Biochemist: The target is thiamine diphosphokinase from Lachnospiraceae: MQVVIIGGGSVDTETAIRVIRREKAYIIAADRGLDYCRLLHIRPDLAVGDFDSVSAGTKELLDEFARSGIRIIELNPIKDDTDLEAALDIAMRINCDTINILGATGSRVDHILGNLTLLKKAKRNGKNAVIYDRTNRIRMISGGEKFTLAKKDQYGKYISLFPLFGECQGVSATGVFYPLDGKDIGGEDGYFTLTISNEITEDKAAFFVEKGDLLVIESRD

The starting minibinder, 66 residues long, is: MTKEDLKNPEKRIELLEEIIENIETAGKIYKVLAEEGDYDGIEYYTKILEIEMKKWKKKLEMVKNQ

Predicted structure:
Amino acid sequence: MQVVIIGGGSVDTETAIRVIRREKAYIIAADRGLDYCRLLHIRPDLAVGDFDSVSAGTKELLDEFARSGIRIIELNPIKDDTDLEAALDIAMRINCDTINILGATGSRVDHILGNLTLLKKAKRNGKNAVIYDRTNRIRMISGGEKFTLAKKDQYGKYISLFPLFGECQGVSATGVFYPLDGKDIGGEDGYFTLTISNEITEDKAAFFVEKGDLLVIESRD
Amino acid sequence: MTKEDLKNPEKRIELLEEIIENIETAGKIYKVLAEEGDYDGIEYYTKILEIEMKKWKKKLEMVKNQ
Repeated sequence: MQVVIIGGGSVDTETAIRVIRREKAYIIAADRGLDYCRLLHIRPDLAVGDFDSVSAGTKELLDEFARSGIRIIELNPIKDDTDLEAALDIAMRINCDTINILGATGSRVDHILGNLTLLKKAKRNGKNAVIYDRTNRIRMISGGEKFTLAKKDQYGKYISLFPLFGECQGVSATGVFYPLDGKDIGGEDGYFTLTISNEITEDKAAFFVEKGDLLVIESRD
Repeated sequence: MTKEDLKNPEKRIELLEEIIENIETAGKIYKVLAEEGDYDGIEYYTKILEIEMKKWKKKLEMVKNQ
């Protein structure tokens, strides 16, 4: 079972259906993610947000959902958490194999960067979270973690490693065009462009970091 | 949307735009389901679309009574 969080950023219909239909899903709509649930004909299991910015048709749907027994959690917009962070906090209390996040990209860069920190929050709580948009699949690996990916299962042509949350030590990448063998990246010298736009060249690739939190981004044009 | 809302031409245009968007989205949904061989999904979404079409027909009848 997966948990799927649908946020208010950009949600590509084809991507959303592939993620949701892949396996049994508990669906959390965060704020304007409810507009996407309406459009995709998806009944969420839970909706969370302040709901000030949802469409009028979705406000009518929200009233119908409340009457039909869908759980609604209303947030105070002044208090603190983003709607996606609140949704993640709920998702982390659910027994699931993966938390998949839609609608976390495609808007202001500051929102995108903030939403990437949710991957770190999930990892710190023993959960695997993945952000999807039309052209990207984004996850995090932490110290001592090995991640493998079959080429046949790649999300796009490119795979990139980002030490966005600070230095990553002992980074290894095998089965790719530009291999790495225990390389430190993102230290005081600051630049990590050498790990951008790699490609899987063998039947599978493997990625490892000894210390730190490393974003693994699969992408396509 | 109420019957009173549908006396407003701008609200009628919004209804038509909503219907068009839902039809376009349904097409994308069926494309994915067919590509993945998800025939249970095709059957499920066909039932959903039948329900939604009944709702749209009712709203359009309200407009036609103008």

Where do they meet?

Structural biologist: At target T13, E14, I17, R18, R21, R38, L39 and L40 in helices, and H41 and I42 in a loop. The binder mainly presents its second and third helices. All structures and binding outcomes here come from computation, not measurement. Each trial mutates the incumbent, the best binder so far.

Biochemist: Is M1->K with G41->Y worth synthesizing for tighter binding?

Structural biologist: No, it is predicted to bind worse, and the pose changes. Binder M1 loses a backbone hydrogen bond to target E60, and the lysine sits near the similarly positive target R38. In helix 3, G41 grazes target R21, while tyrosine finds no steady partner. Repulsion or bulk could be responsible.

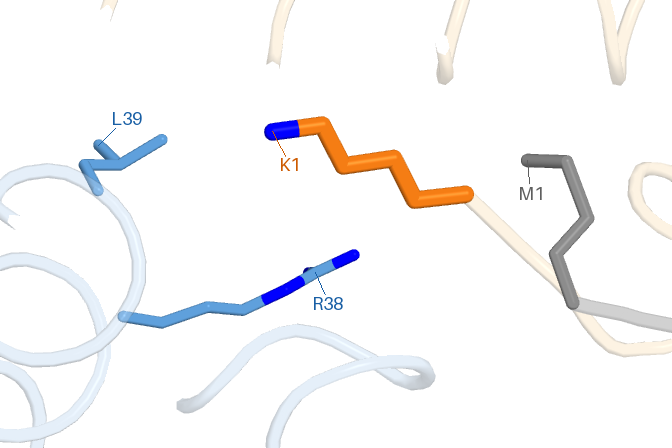
M1->K near target R38 and L39, with the old binder laid onto the new pose; old side chain gray, new orange, target blue. Here and below, any dashes link polar atoms that lie close in one sampled model; the text follows the consensus of the predictions, so the two can differ.

Biochemist: Would E18->Q with D38->S help or hurt?

Structural biologist: Hurt badly, by prediction, with no placement of the binder to be trusted. In the incumbent, helix 2's E18 forms a salt bridge with target R38, and loop residue D38 with target R21. Neutralizing both plausibly removes anchoring, though their shares are unclear.

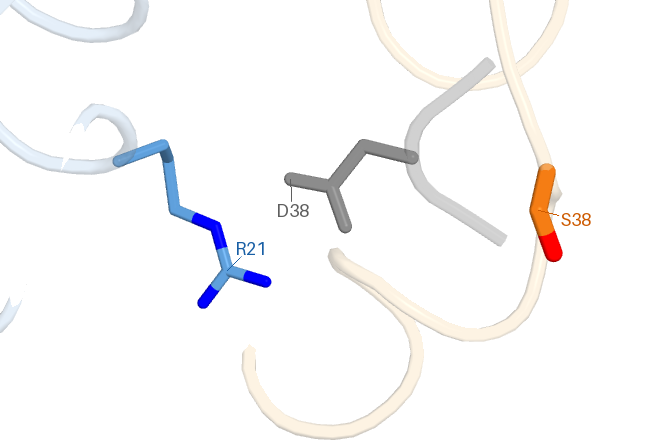
D38->S near target R21, with the variant laid onto the earlier pose.

Biochemist: Assume N22->E is introduced. Is binding predicted to drop?

Structural biologist: No, it is predicted to rise, making this the incumbent. This helix 2 position goes from brushing target L39 and H41 to brushing R38 and L39. Negative charge near that arginine may help, but such light contacts explain little. Binder E18 loses its salt bridge, which therefore looks dispensable.

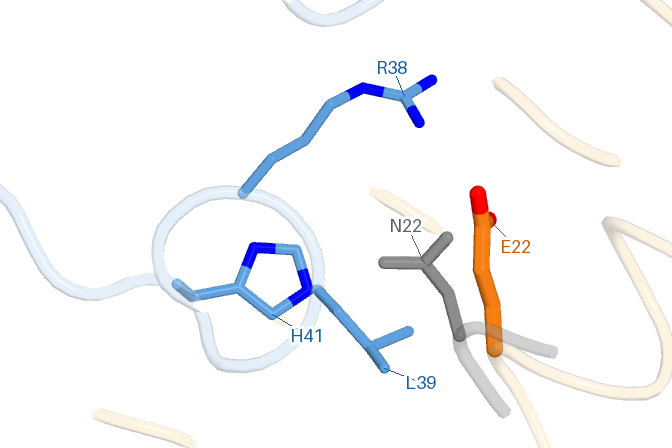
N22->E with target R38, L39 and H41.

Biochemist: How would you describe the impact of Y45->W?

Structural biologist: Strongly negative, the prediction says. In helix 3, Y45 hydrogen-bonds to the backbone of target L40, whereas tryptophan rests against target H41. Binder Y44 also loses its hydrogen bond to H41's backbone. Binder E22 gains a bridge to target R38, and L33 meets target R21, without compensating. Tyrosine's size and hydroxyl seem suited to this backbone.

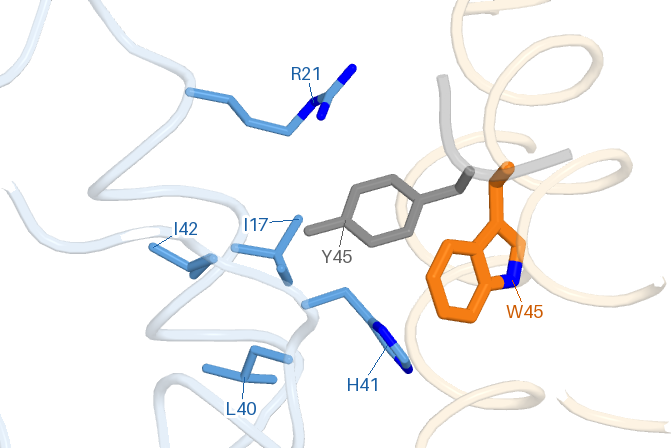
Y45->W with target I17, R21, L40, H41 and I42.

Biochemist: Is E18->K with A26->L worth making?

Structural biologist: Likely yes: predicted binding improves, and both carry forward. Both lie in helix 2. Position 18 has no steady contact before or after. Leucine at 26 just reaches target H41, which alanine does not, and binder I29 gains contact with target T13. Packing may be fuller, but neither mutation can be credited alone.

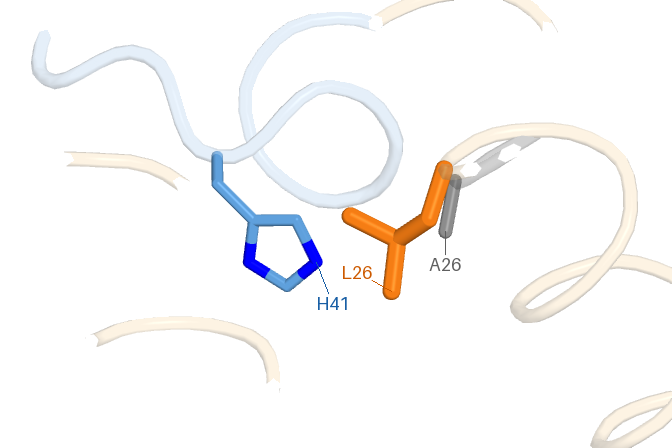
A26->L with target H41.

Biochemist: Would I29->V with G41->Q help or hurt?

Structural biologist: The prediction is that they hurt. From helix 2, I29 spans target T13, I17 and L40, while the shorter valine keeps only I17. Glutamine at binder 41 merely skims target R21, as glycine does, though binder L33 and D38 now lean on that arginine. I suspect the lost hydrophobic coverage, without being able to clear the glutamine.

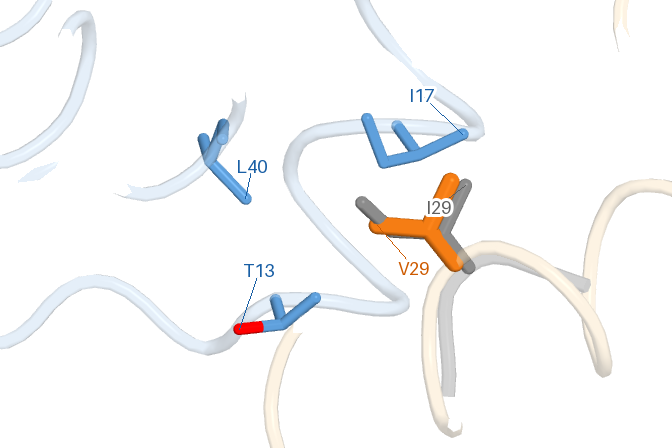
I29->V with target T13, I17 and L40.

Biochemist: Assume N8->D and N65->E are introduced. Does binding drop?

Structural biologist: No, it is predicted to stay level, so the incumbent stands. Position 8 is in a loop and 65 in helix 3, and neither steadily touches the target in either form.

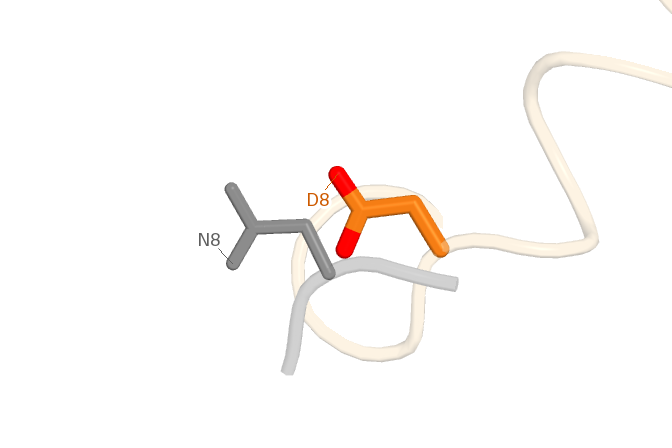
N8->D, with no target residue close enough to draw.

Biochemist: How would you describe the impact of E35->A with E52->S?

Structural biologist: Negligible in the prediction, so neither is kept. In helix 2, alanine gives up E35's salt bridge with target R18, but also its repulsive proximity to target E14, and these may cancel. In helix 3, E52's packing against target H41 dwindles to a light touch with serine.

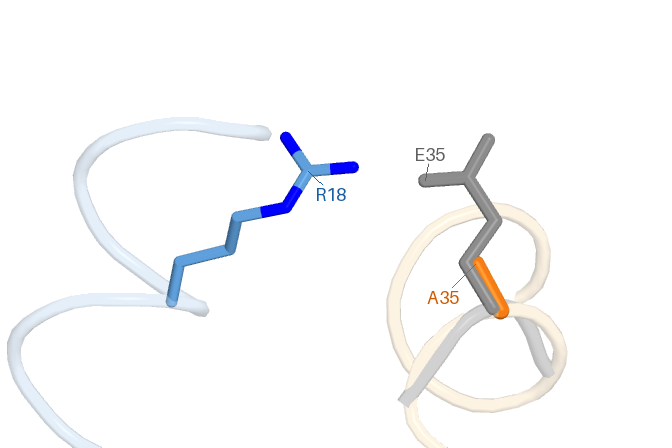
E35->A with target R18.

Biochemist: Is E24->K with K58->R worth synthesizing?

Structural biologist: Probably not; predicted binding looks unchanged. These positions, in helices 2 and 3, have no lasting target contact before or after, which may be why even a charge reversal passes unnoticed.

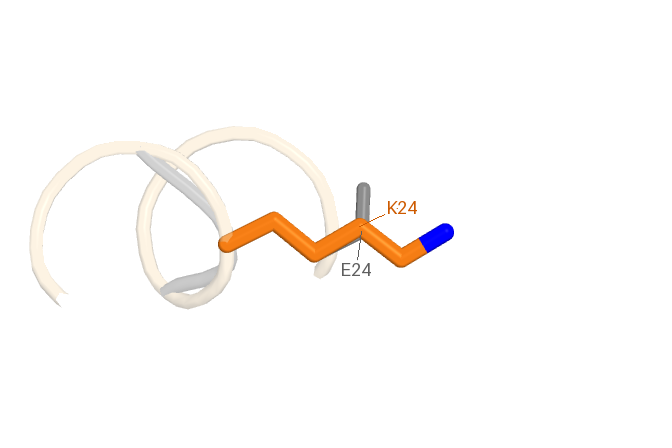
E24->K, with no target residue within drawing range.

Biochemist: Would Y30->F help or hurt?

Structural biologist: Neither, as modelled. Neither ring steadily engages the target from this helix 2 position, so the hydroxyl seems unneeded. Neighboring binder K31 stops packing against target E14, at no evident cost.

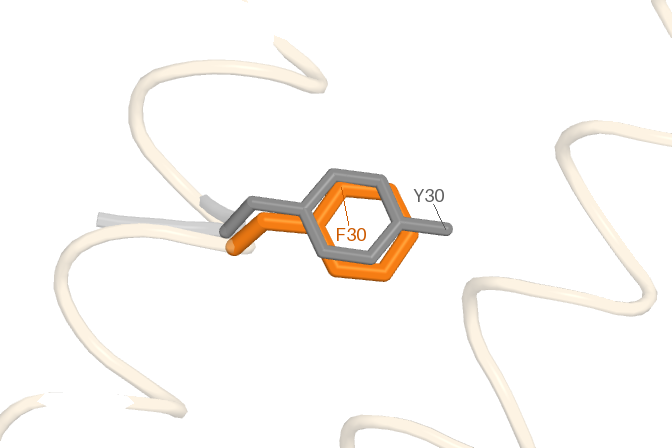
Y30->F, with no target residue near enough to show.

Biochemist: Assume K31->N is introduced. Is binding predicted to drop?

Structural biologist: No, it is expected to hold, and the incumbent stays. From helix 2, K31 lies against target E14 and forms a salt bridge with it; asparagine hardly reaches it. Binder E35 also stops crowding that glutamate's charge, perhaps offsetting the loss. A visible salt bridge need not bring much net benefit.

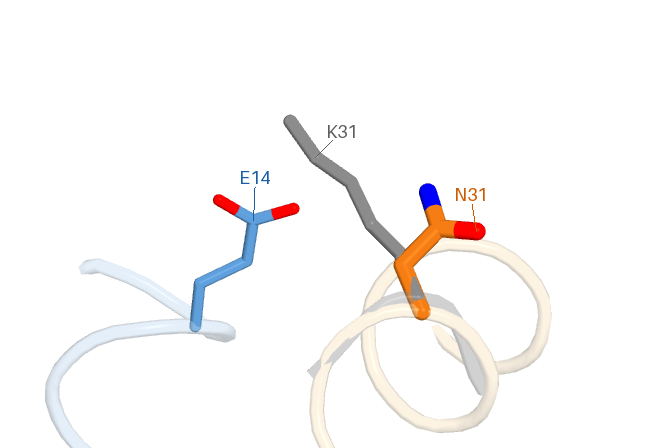
K31->N with target E14.

Biochemist: What is the impact of E21->L with L60->I?

Structural biologist: Positive, by prediction, and this becomes the incumbent. Binder position 21, in helix 2, lies against target L39 both before and after, but now offers that leucine a hydrophobic partner in place of a charged one. Position 60, in helix 3, has no steady target contact either way. L21 is the likelier contributor, though it is not tested alone.

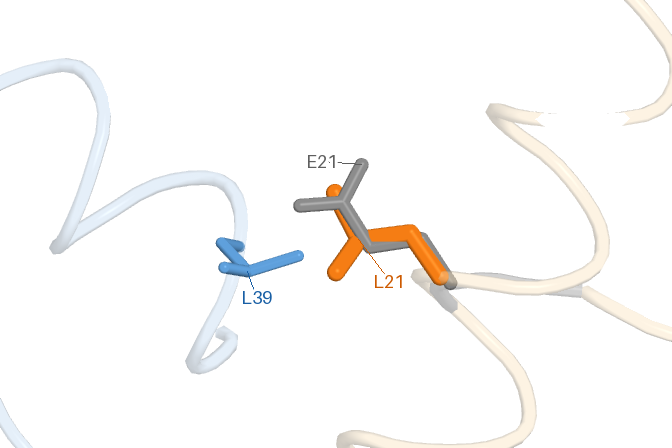
E21->L with target L39.

Biochemist: Is E36->R with E52->D worth making?

Structural biologist: No, it is predicted to bind far worse. In helix 2, E36 forms a salt bridge with target R18; arginine instead hydrogen-bonds to R18's backbone, bringing positive charge to a positive patch. At binder 52, aspartate swaps packing on target H41 for a hydrogen bond, and binder K28 newly meets target E14. Since serine at 52 is tolerated in the earlier pair, I suspect the charge reversal more.

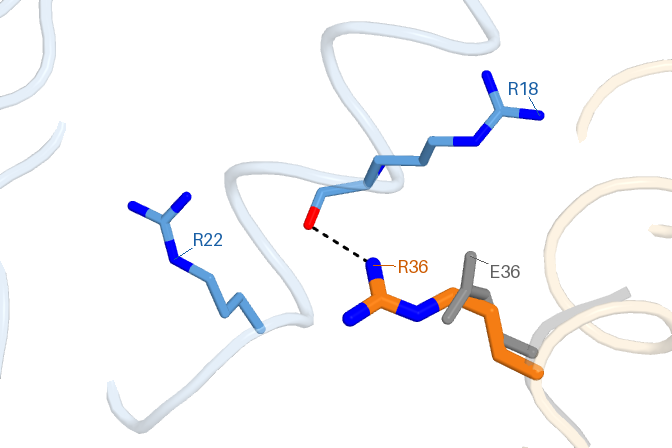
E36->R with target R18 and R22.

Biochemist: Would I48->S help or hurt?

Structural biologist: Hurt, according to the model. In helix 3, I48 packs against target H41. Serine still contacts it, and binder L26 and Y45 now press against it too, yet these apparently cannot replace isoleucine's larger nonpolar surface beside the ring.

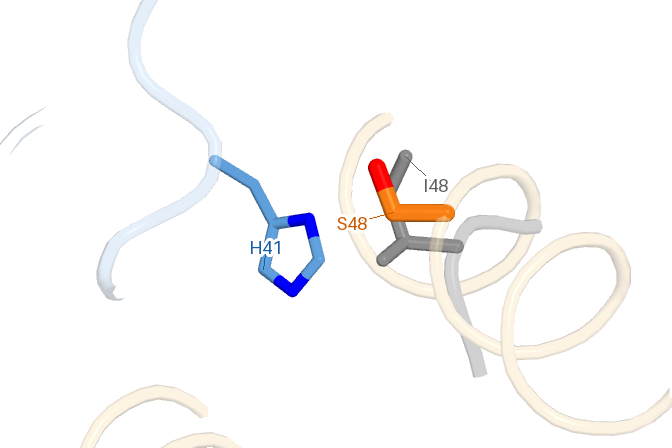
I48->S with target H41.

Biochemist: Assume E36->V and D38->H are introduced. Does binding drop?

Structural biologist: Yes, it is predicted to drop steeply. Valine only grazes target R18 and histidine simply rests on target R21, so both salt bridges disappear. Binder L33 gains contact with target I17, while K31 loses its packing on target E14. The blame cannot be divided, but every variant removing the acid at binder 36 or 38 fares much worse, suggesting these arginines need negative partners.

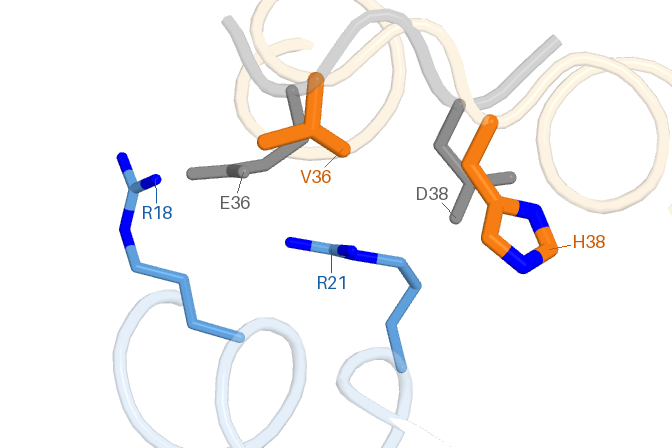
D38->H and E36->V with target R18 and R21.

Biochemist: Which design is best overall?

Structural biologist: The one carrying E18->K, E21->L, N22->E, A26->L and L60->I: MTKEDLKNPEKRIELLEKIILEIETLGKIYKVLAEEGDYDGIEYYTKILEIEMKKWKKKIEMVKNQ

It is predicted to bind far better than the start, with a confidently modelled interface, even though its K18 sits near the positive target R38.

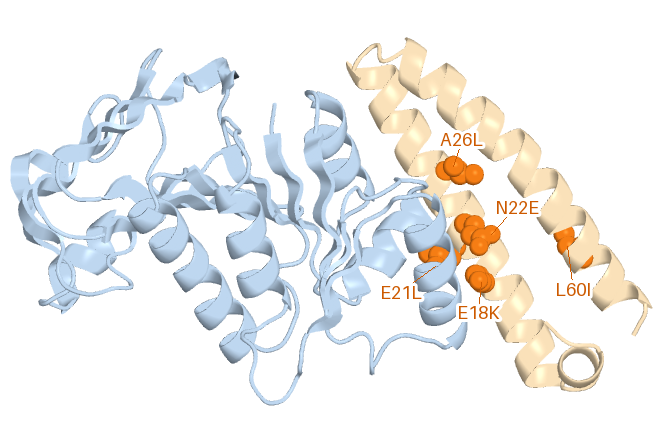
The final complex, target pale blue and binder pale orange, with side chains that differ from the start as orange spheres.

Biochemist: So what does this target want from a binder?

Structural biologist: The predictions favor nonpolar packing flanked by acids. On helix 2, that means binder L21 and T25 against target L39, a full-sized I29 across target T13, I17 and L40, and V32, never varied, against target E14, I17 and R18. Binder E36 and D38 supply negative charge for target R18 and R21, and E22 is favored near target R38. On helix 3, binder Y44 and Y45 hydrogen-bond to the target backbone at H41 and L40, while I48 gives H41 a hydrophobic neighbor.

Binder positions 31, 35 and 52 look more forgiving, and the changes tried at 8, 24, 30, 58 and 65 make little difference. The predictions argue against tryptophan at 45 and serine at 48 and, on evidence from paired mutations, against shrinking 29, enlarging G41 or removing the acids at 36 and 38.